Residue Replacements in a Minibinder Against a Gluconate 2-Dehydrogenase Subunit 3 Family Protein

The target was a gluconate 2-dehydrogenase subunit 3 family protein from Acidobacteriota.

Target sequence: MQASSSGVRLYREPDENRRSVETQHPTLVARQGEDGMKRRTTLKLVAAGVAAERVQVAGRQLFALAQAPSGYKLRFFNSDQNALLDRLTELIIPADDRSPGAHAAKVSLFIDLMVSYSKPDVQDQWTHGLRALENESRERFRKPFLECDAAWQDQIMRTISRNEDHPTTELEKFFRILKSRTIDGYYTSQIGIHQELKYQGNRPQAEFAGCIHPEHGA

Starting binder sequence: SEKLISLYVEFHENYDEAYDKIMEKHMNKPGYPKNEEFISEVIKAYIKEFIKYIKKVIKALEEMAKQ

In silico complex, binder last:
Amino acid sequence: MQASSSGVRLYREPDENRRSVETQHPTLVARQGEDGMKRRTTLKLVAAGVAAERVQVAGRQLFALAQAPSGYKLRFFNSDQNALLDRLTELIIPADDRSPGAHAAKVSLFIDLMVSYSKPDVQDQWTHGLRALENESRERFRKPFLECDAAWQDQIMRTISRNEDHPTTELEKFFRILKSRTIDGYYTSQIGIHQELKYQGNRPQAEFAGCIHPEHGA
Amino acid sequence: SEKLISLYVEFHENYDEAYDKIMEKHMNKPGYPKNEEFISEVIKAYIKEFIKYIKKVIKALEEMAKQ
């Protein structure tokens, strides 16, 4: 059972998923760019994107801080807001047979750390977005979001994820930043895992060009 | 350490601003968001902001090495 009706897994290497084709992942652009001069430019852009991924030092520090053995202490969100973020991010990137979800990857803690360093207007966007989400839940189902069952949560997520390419409402705009940061946090956790495995002689993960991919998902 | 984190967050905020401007420029044009012009412009903006970020990281690391 796919729990992905409300969220698209942009982490996954796209193949024939309609959602992945619409996102225009740099790898897909390179395959489509086999038409002459545009192909050469496309390959340069993909290669630059791959190189950029390999040097994201501060992203790995954020991942390490969120995973610290001494425990992570929230810096910006309160515990209720973090619990909500933890569930929202898991709905966007759920666990499956082959991969942990956003919860196991501690993406909500990654987001807390990022937002704690953000400009005040960005911080307000997050707090207002979470409040708007709770208001939507209360209006539709008479319950806080976390008290809704999975089916009701999924309906809300489908509503706010509508118009990702052209968001107009406060909730649609919030979903875009939420999804973007969810992918950033999840990808950063996967890069850290692959870097450790790569040190042990494992295969390169070229299909995880997620630094480029999350920007398209906004 | 906190400097490096601050630079990473700044990079993402600057890219988000650039992305929003590119989206507004293209969102009413045919083929959006699949057209090559939009995708190329987004990728170029990402790389531009990433290069600025890496230059600042290098400076920060050089300064830390002097301490």

All structures and changes in binding described here were computed, not measured.

In the first trial, the variant carrying K34G, I43E and K56D was predicted to be affinity-enhancing. On the binder's second helix, I43 had rested against target P26 and L45, whereas E43 lay against target K44, whose positive charge may suit a carboxylate. Positions 34 and 56 had no lasting contact before or after. The binder also repositioned, bringing its Y15 against target Q24 and losing the hydrogen bond from its Y46 to target Q56. No single replacement could be credited, and all three entered the parent sequence.

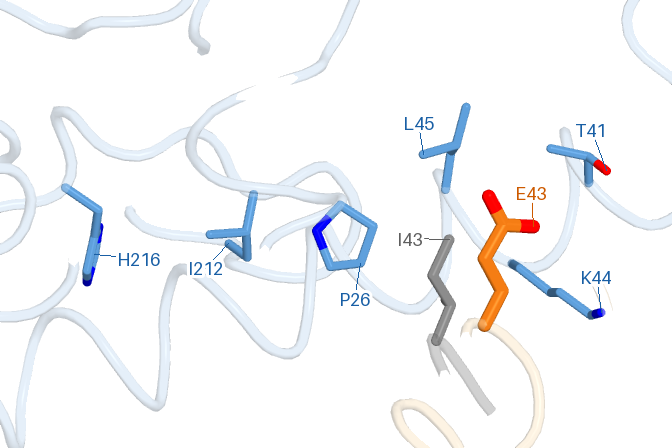
I43E is shown with target P26, K44 and L45, with the old side chain gray, the new one orange and target residues blue. Throughout, dashed lines are the polar contacts of just the one model drawn; some don't hold up in repeat predictions, and the text doesn't count them.

The sequence containing I51T was predicted to bind about as tightly as the parent. Neither isoleucine nor the smaller, polar threonine engaged the target consistently from this second-helix position, which probably explains the tolerance. The replacement was not kept.

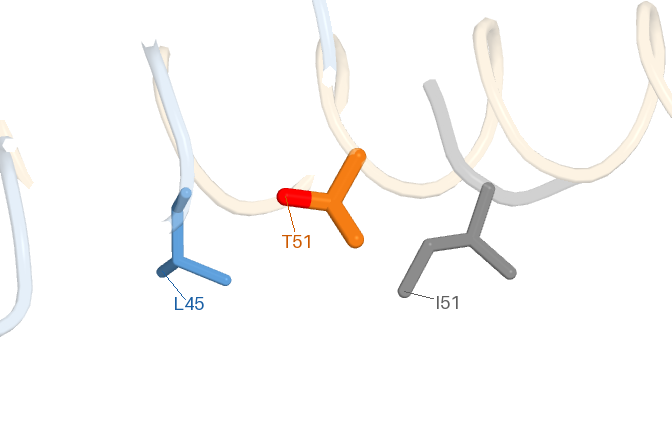
I51T is shown with target L45.

Were the binder to take on E62K, the expected result would be an improvement in binding. Neither residue, near the end of the second helix, held a contact with the target, so the charge reversal presumably acted indirectly. Elsewhere, binder I5, E43 and Y46 gained contacts with target L113, A48 and A51, respectively, while binder V42 and Y53 lost theirs with target T23 and V55. E62K joined the parent sequence.

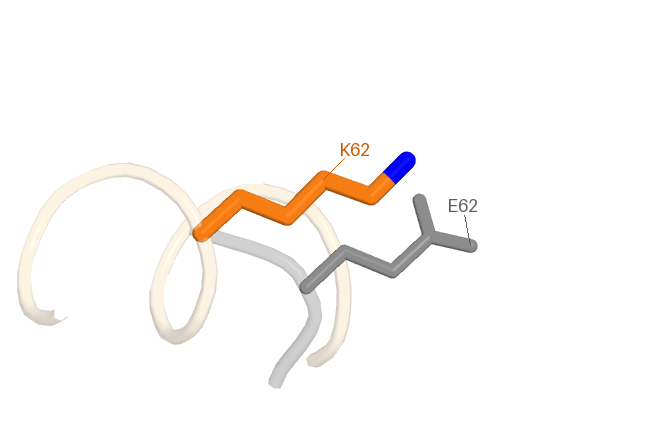
E62K is shown, with no target residue near enough to be drawn.

Variant I39V was classed as affinity-preserving in the prediction. Binder I39 had only grazed target T23 and R31, and valine similarly grazed target R18, T23 and L45. One carbon fewer apparently mattered little at so marginal a contact, and the parent sequence was retained.

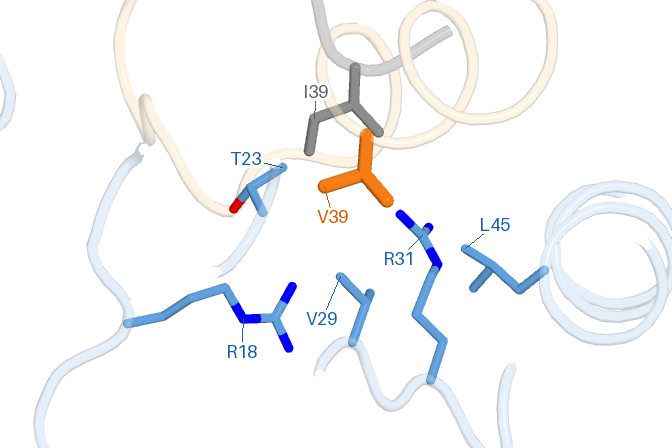
I39V is shown with target R18, T23, R31 and L45.

The sequence containing H12Q, E13D and N35S was predicted to bind far more loosely. On the parent's first helix, H12 lay against target M114 and E13 hydrogen-bonded to target S118, while N35, in the loop, had no regular partner. The variant could not be placed reliably on the target. A shorter aspartate might fail to reach the serine, but this trial could not separate the three effects, and none was kept.

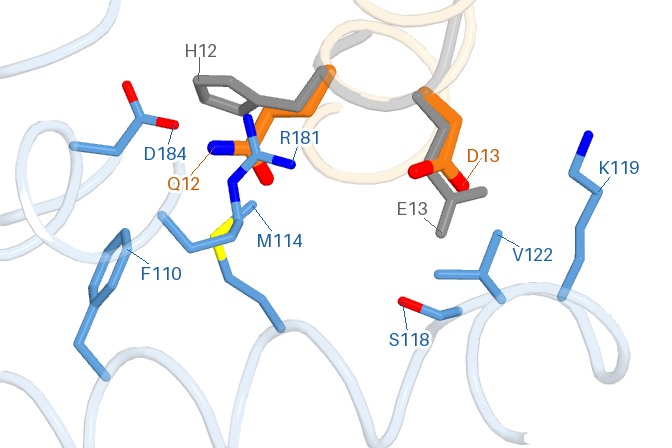
H12Q and E13D are overlaid on the parent's pose, with target M114, S118 and V122.

Introducing E2P, F50Y and Y53G together would be expected to cause a large loss of binding. Binder E2 had leaned on target Y117, which proline scarcely reached. Binder F50 had covered target A51, R54 and V55, but tyrosine kept only V55, and glycine gave up the faint contact of binder Y53 with target A58. The binder moved, and its Y8 and F11 left target V55. Glycine may also have weakened the second helix. The set was rejected.

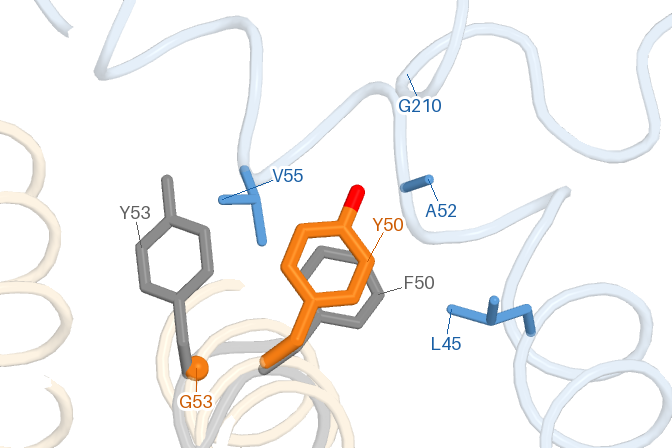
F50Y and Y53G are shown with target L45, A52 and V55, with the old binder overlaid on the new pose.

The variant with Y32R, P33K and F50Y was predicted to be strongly affinity-lowering. In the binder's loop, Y32 had hydrogen-bonded to the backbone of target D165 and touched target H166, with binder P33 also resting on D165. Neither new basic residue held a contact, despite the aspartate's negative charge, suggesting that ring shape and loop geometry mattered more than charge. Binder Y50 kept target A51 and V55 but lost R54 as the binder shifted. The parent sequence stood.

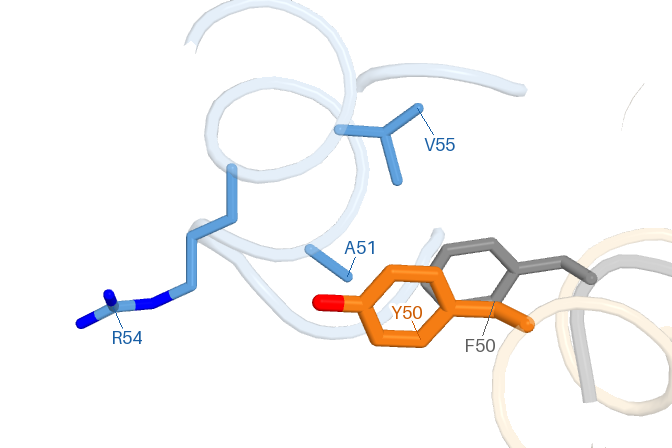
F50Y is shown with target A51, R54 and V55.

The sequence containing E13A alone was predicted to bind much more loosely, and no dependable bound arrangement emerged. Binder E13 had both hydrogen-bonded to target S118 and lain against target V122. Alanine lacks the reach and the hydrogen-bond acceptor. Together with the earlier aspartate variant, this suggested a need for a long polar side chain, and glutamate was retained.

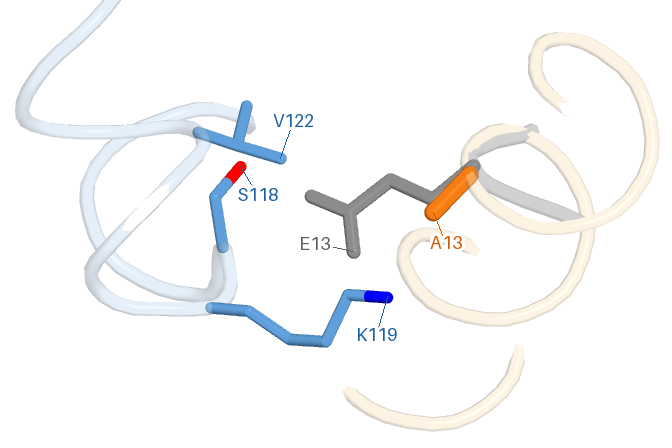
E13A is overlaid on the parent's pose, with target S118, K119 and V122.

Were the binder to acquire V9F, the predicted result would be a severe loss of binding. Binder V9, on the first helix, fitted against target M114 and Y117, while the variant's position on the target was uncertain. Phenylalanine is also hydrophobic, so its bulk was the likely problem, with the ring crowding a space suited to valine. It was not adopted.

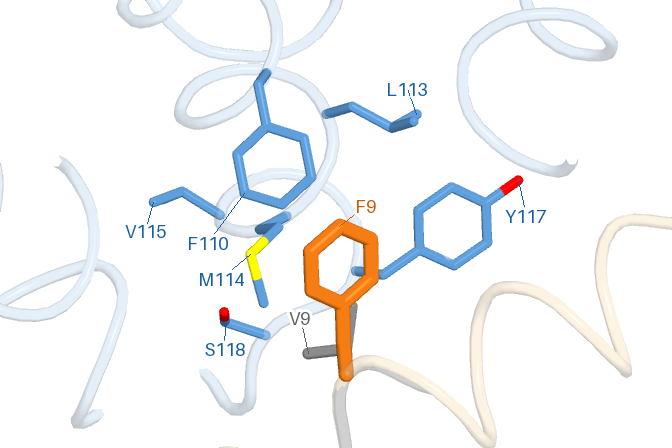
V9F is overlaid on the parent's pose, with target M114, Y117 and S118.

The combination of F11G, D16N and E43R was computed to be strongly affinity-lowering. In the parent, F11 touched target V55, E43 touched target A48, and D16 formed a hydrogen bond to target Q24 and a salt bridge with target R181. Glycine removed a hydrophobic ring, asparagine the charge needed for the bridge, and arginine reversed a charge. Any of these could have contributed. The variant had no credible docked structure and was dropped.

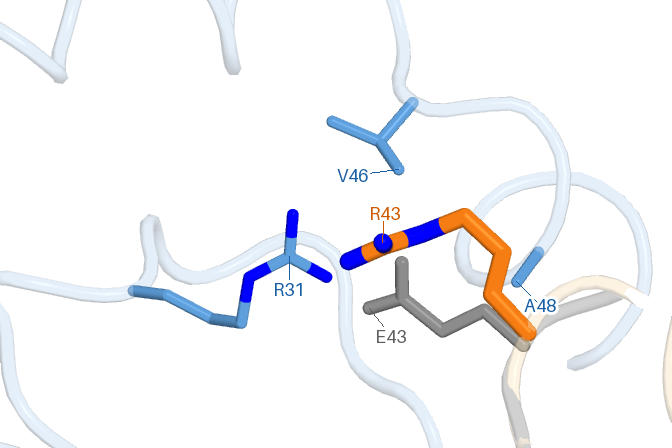
E43R is overlaid on the parent's pose, with target R31, V46 and A48.

The sequence containing F38V was predicted to bind far less tightly. From the second helix, binder F38 had reached target T23, but valine made no lasting contact. The binder shifted, parting its E43 from target A48 and its Y46 from target A51 and A52. The phenyl ring therefore seemed to help seat the whole helix, and it remained in the parent sequence.

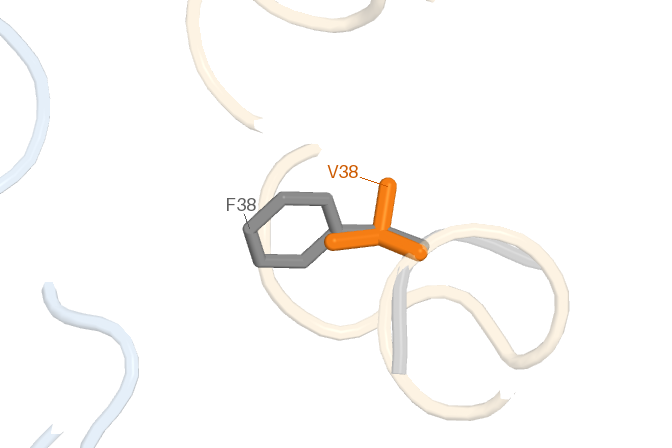
F38V is shown with the old binder overlaid on the new pose and no target residue near enough to be drawn.

Adopting L4Q, F38Y and I39W would be expected to weaken binding greatly. Binder position 4 merely traded a glancing contact with target L62 for one with target A58. Binder Y38, although aromatic, lost target T23, which the bulky binder W39 now met instead. As the binder moved, its I5, Y8 and F11 lost target L113, F110 and V55, respectively. The new contact apparently could not offset this disrupted hydrophobic packing, and the set was discarded.

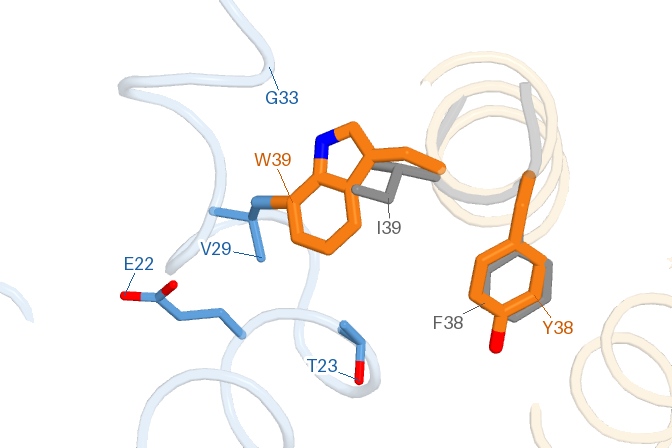
I39W and F38Y are shown with target E22, T23 and V29, with the old binder overlaid on the new pose.

The variant bearing M23Y, F38N and F50V was rated strongly affinity-lowering in the prediction. Binder M23 had only brushed target D165 and R176, but the other replacements removed the rings that met target T23 and the A51, R54 and V55 patch. No trustworthy complex was obtained, so the loss of nonpolar surface remained a plausible cause only. The parent sequence was unchanged.

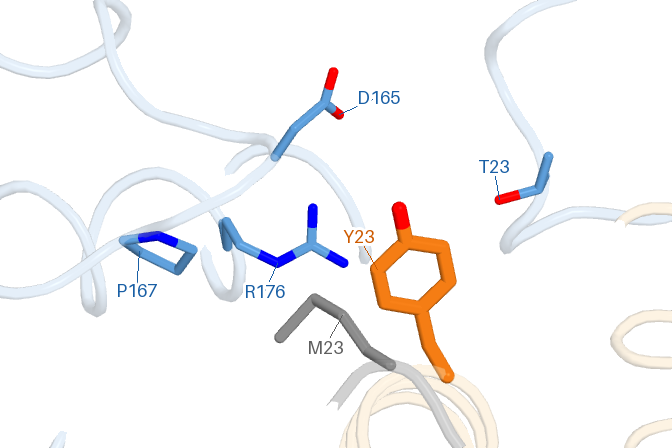
M23Y is overlaid on the parent's pose, with target T23, D165 and R176.

The sequence containing I5L, V9I and D16S was predicted to bind much more weakly, with no well-defined placement. Binder I5 had nestled among target L62, L113 and Y117, beside binder V9 on target M114 and Y117. Leucine and isoleucine preserved hydrophobicity but altered shape, while serine could not form the salt bridge to target R181. Either fit or charge might have been responsible, and none of the replacements was carried forward.

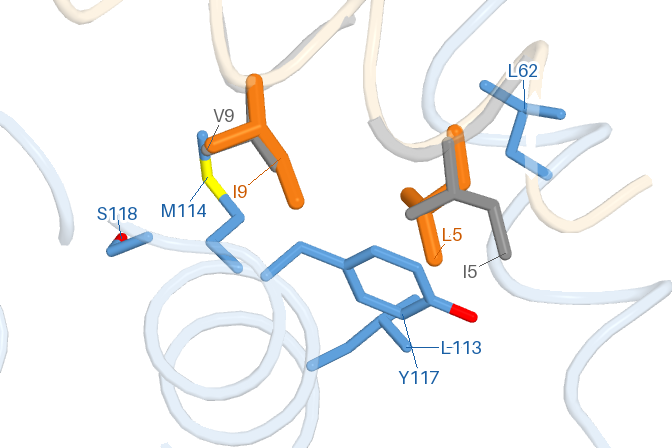
I5L and V9I are overlaid on the parent's pose, with target L62, L113, M114 and Y117.

Were the binder to take on E2W, F38L and F50W, a large loss of binding would be expected. Tryptophan added bulk where binder E2 had met target Y117 and where binder F50 had met target A51, R54 and V55. Leucine replaced the ring that had reached target T23. The variant could not be docked with confidence, leaving the individual effects unresolved, and it was set aside.

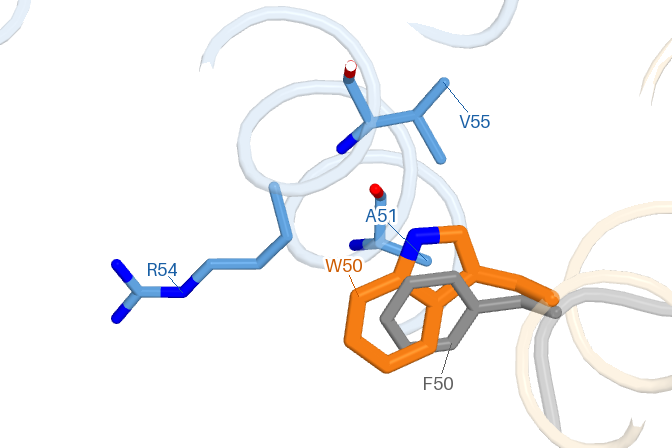
F50W is overlaid on the parent's pose, with target A51, R54 and V55.

Variant H12Q was predicted to be strongly affinity-lowering, and its bound position was unresolved. Binder H12 had lain against target M114, and flexible glutamine may be a poor substitute for a flat ring there. This replacement alone was thus enough to give the kind of loss seen earlier alongside E13D and N35S. Histidine was kept.

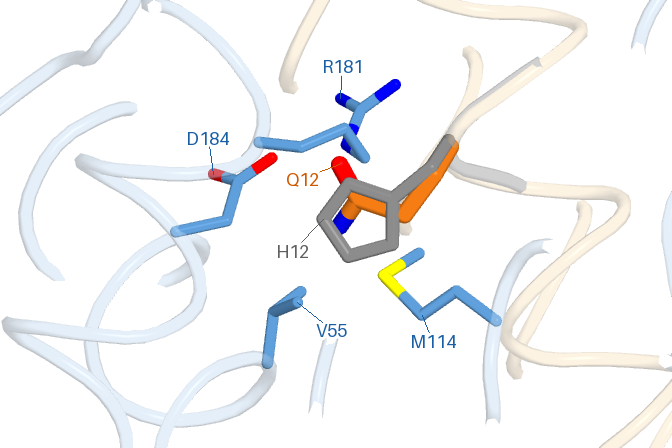
H12Q is overlaid on the parent's pose, with target V55, M114, R181 and D184.

The best design carried K34G, I43E, K56D and E62K. It was predicted to bind far better than the starting binder, with a confidently modelled interface.

Final binder sequence: SEKLISLYVEFHENYDEAYDKIMEKHMNKPGYPGNEEFISEVEKAYIKEFIKYIKDVIKALKEMAKQ

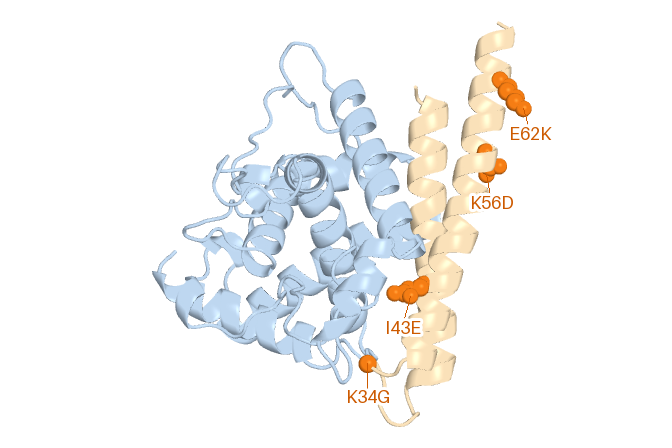
The final complex is shown with the target pale blue, the binder pale orange and side chains that differ from the start as orange spheres.

Against this target, the predictions favored a closely fitted first helix. Binder I5, Y8, V9 and F11 supplied nonpolar surface for target V55, L62, F110, L113, M114 and Y117. Single replacements supported a compact side chain at binder position 9, histidine at 12, glutamate at 13 for target S118, and phenylalanine at 38 for target T23. Evidence from combined replacements was less direct, but favored an acidic binder residue at 16 for target R181, Y32 and P33 in the loop for target D165, and phenylalanine at 50 for target A51, R54 and V55.

The predictions argued against enlarging binder position 9, shortening 13 or removing the rings at 12 and 38. Modest changes at binder positions 39 and 51 were tolerated, and the predicted gains came from replacements lying mostly outside the contact surface, which left these central side chains intact.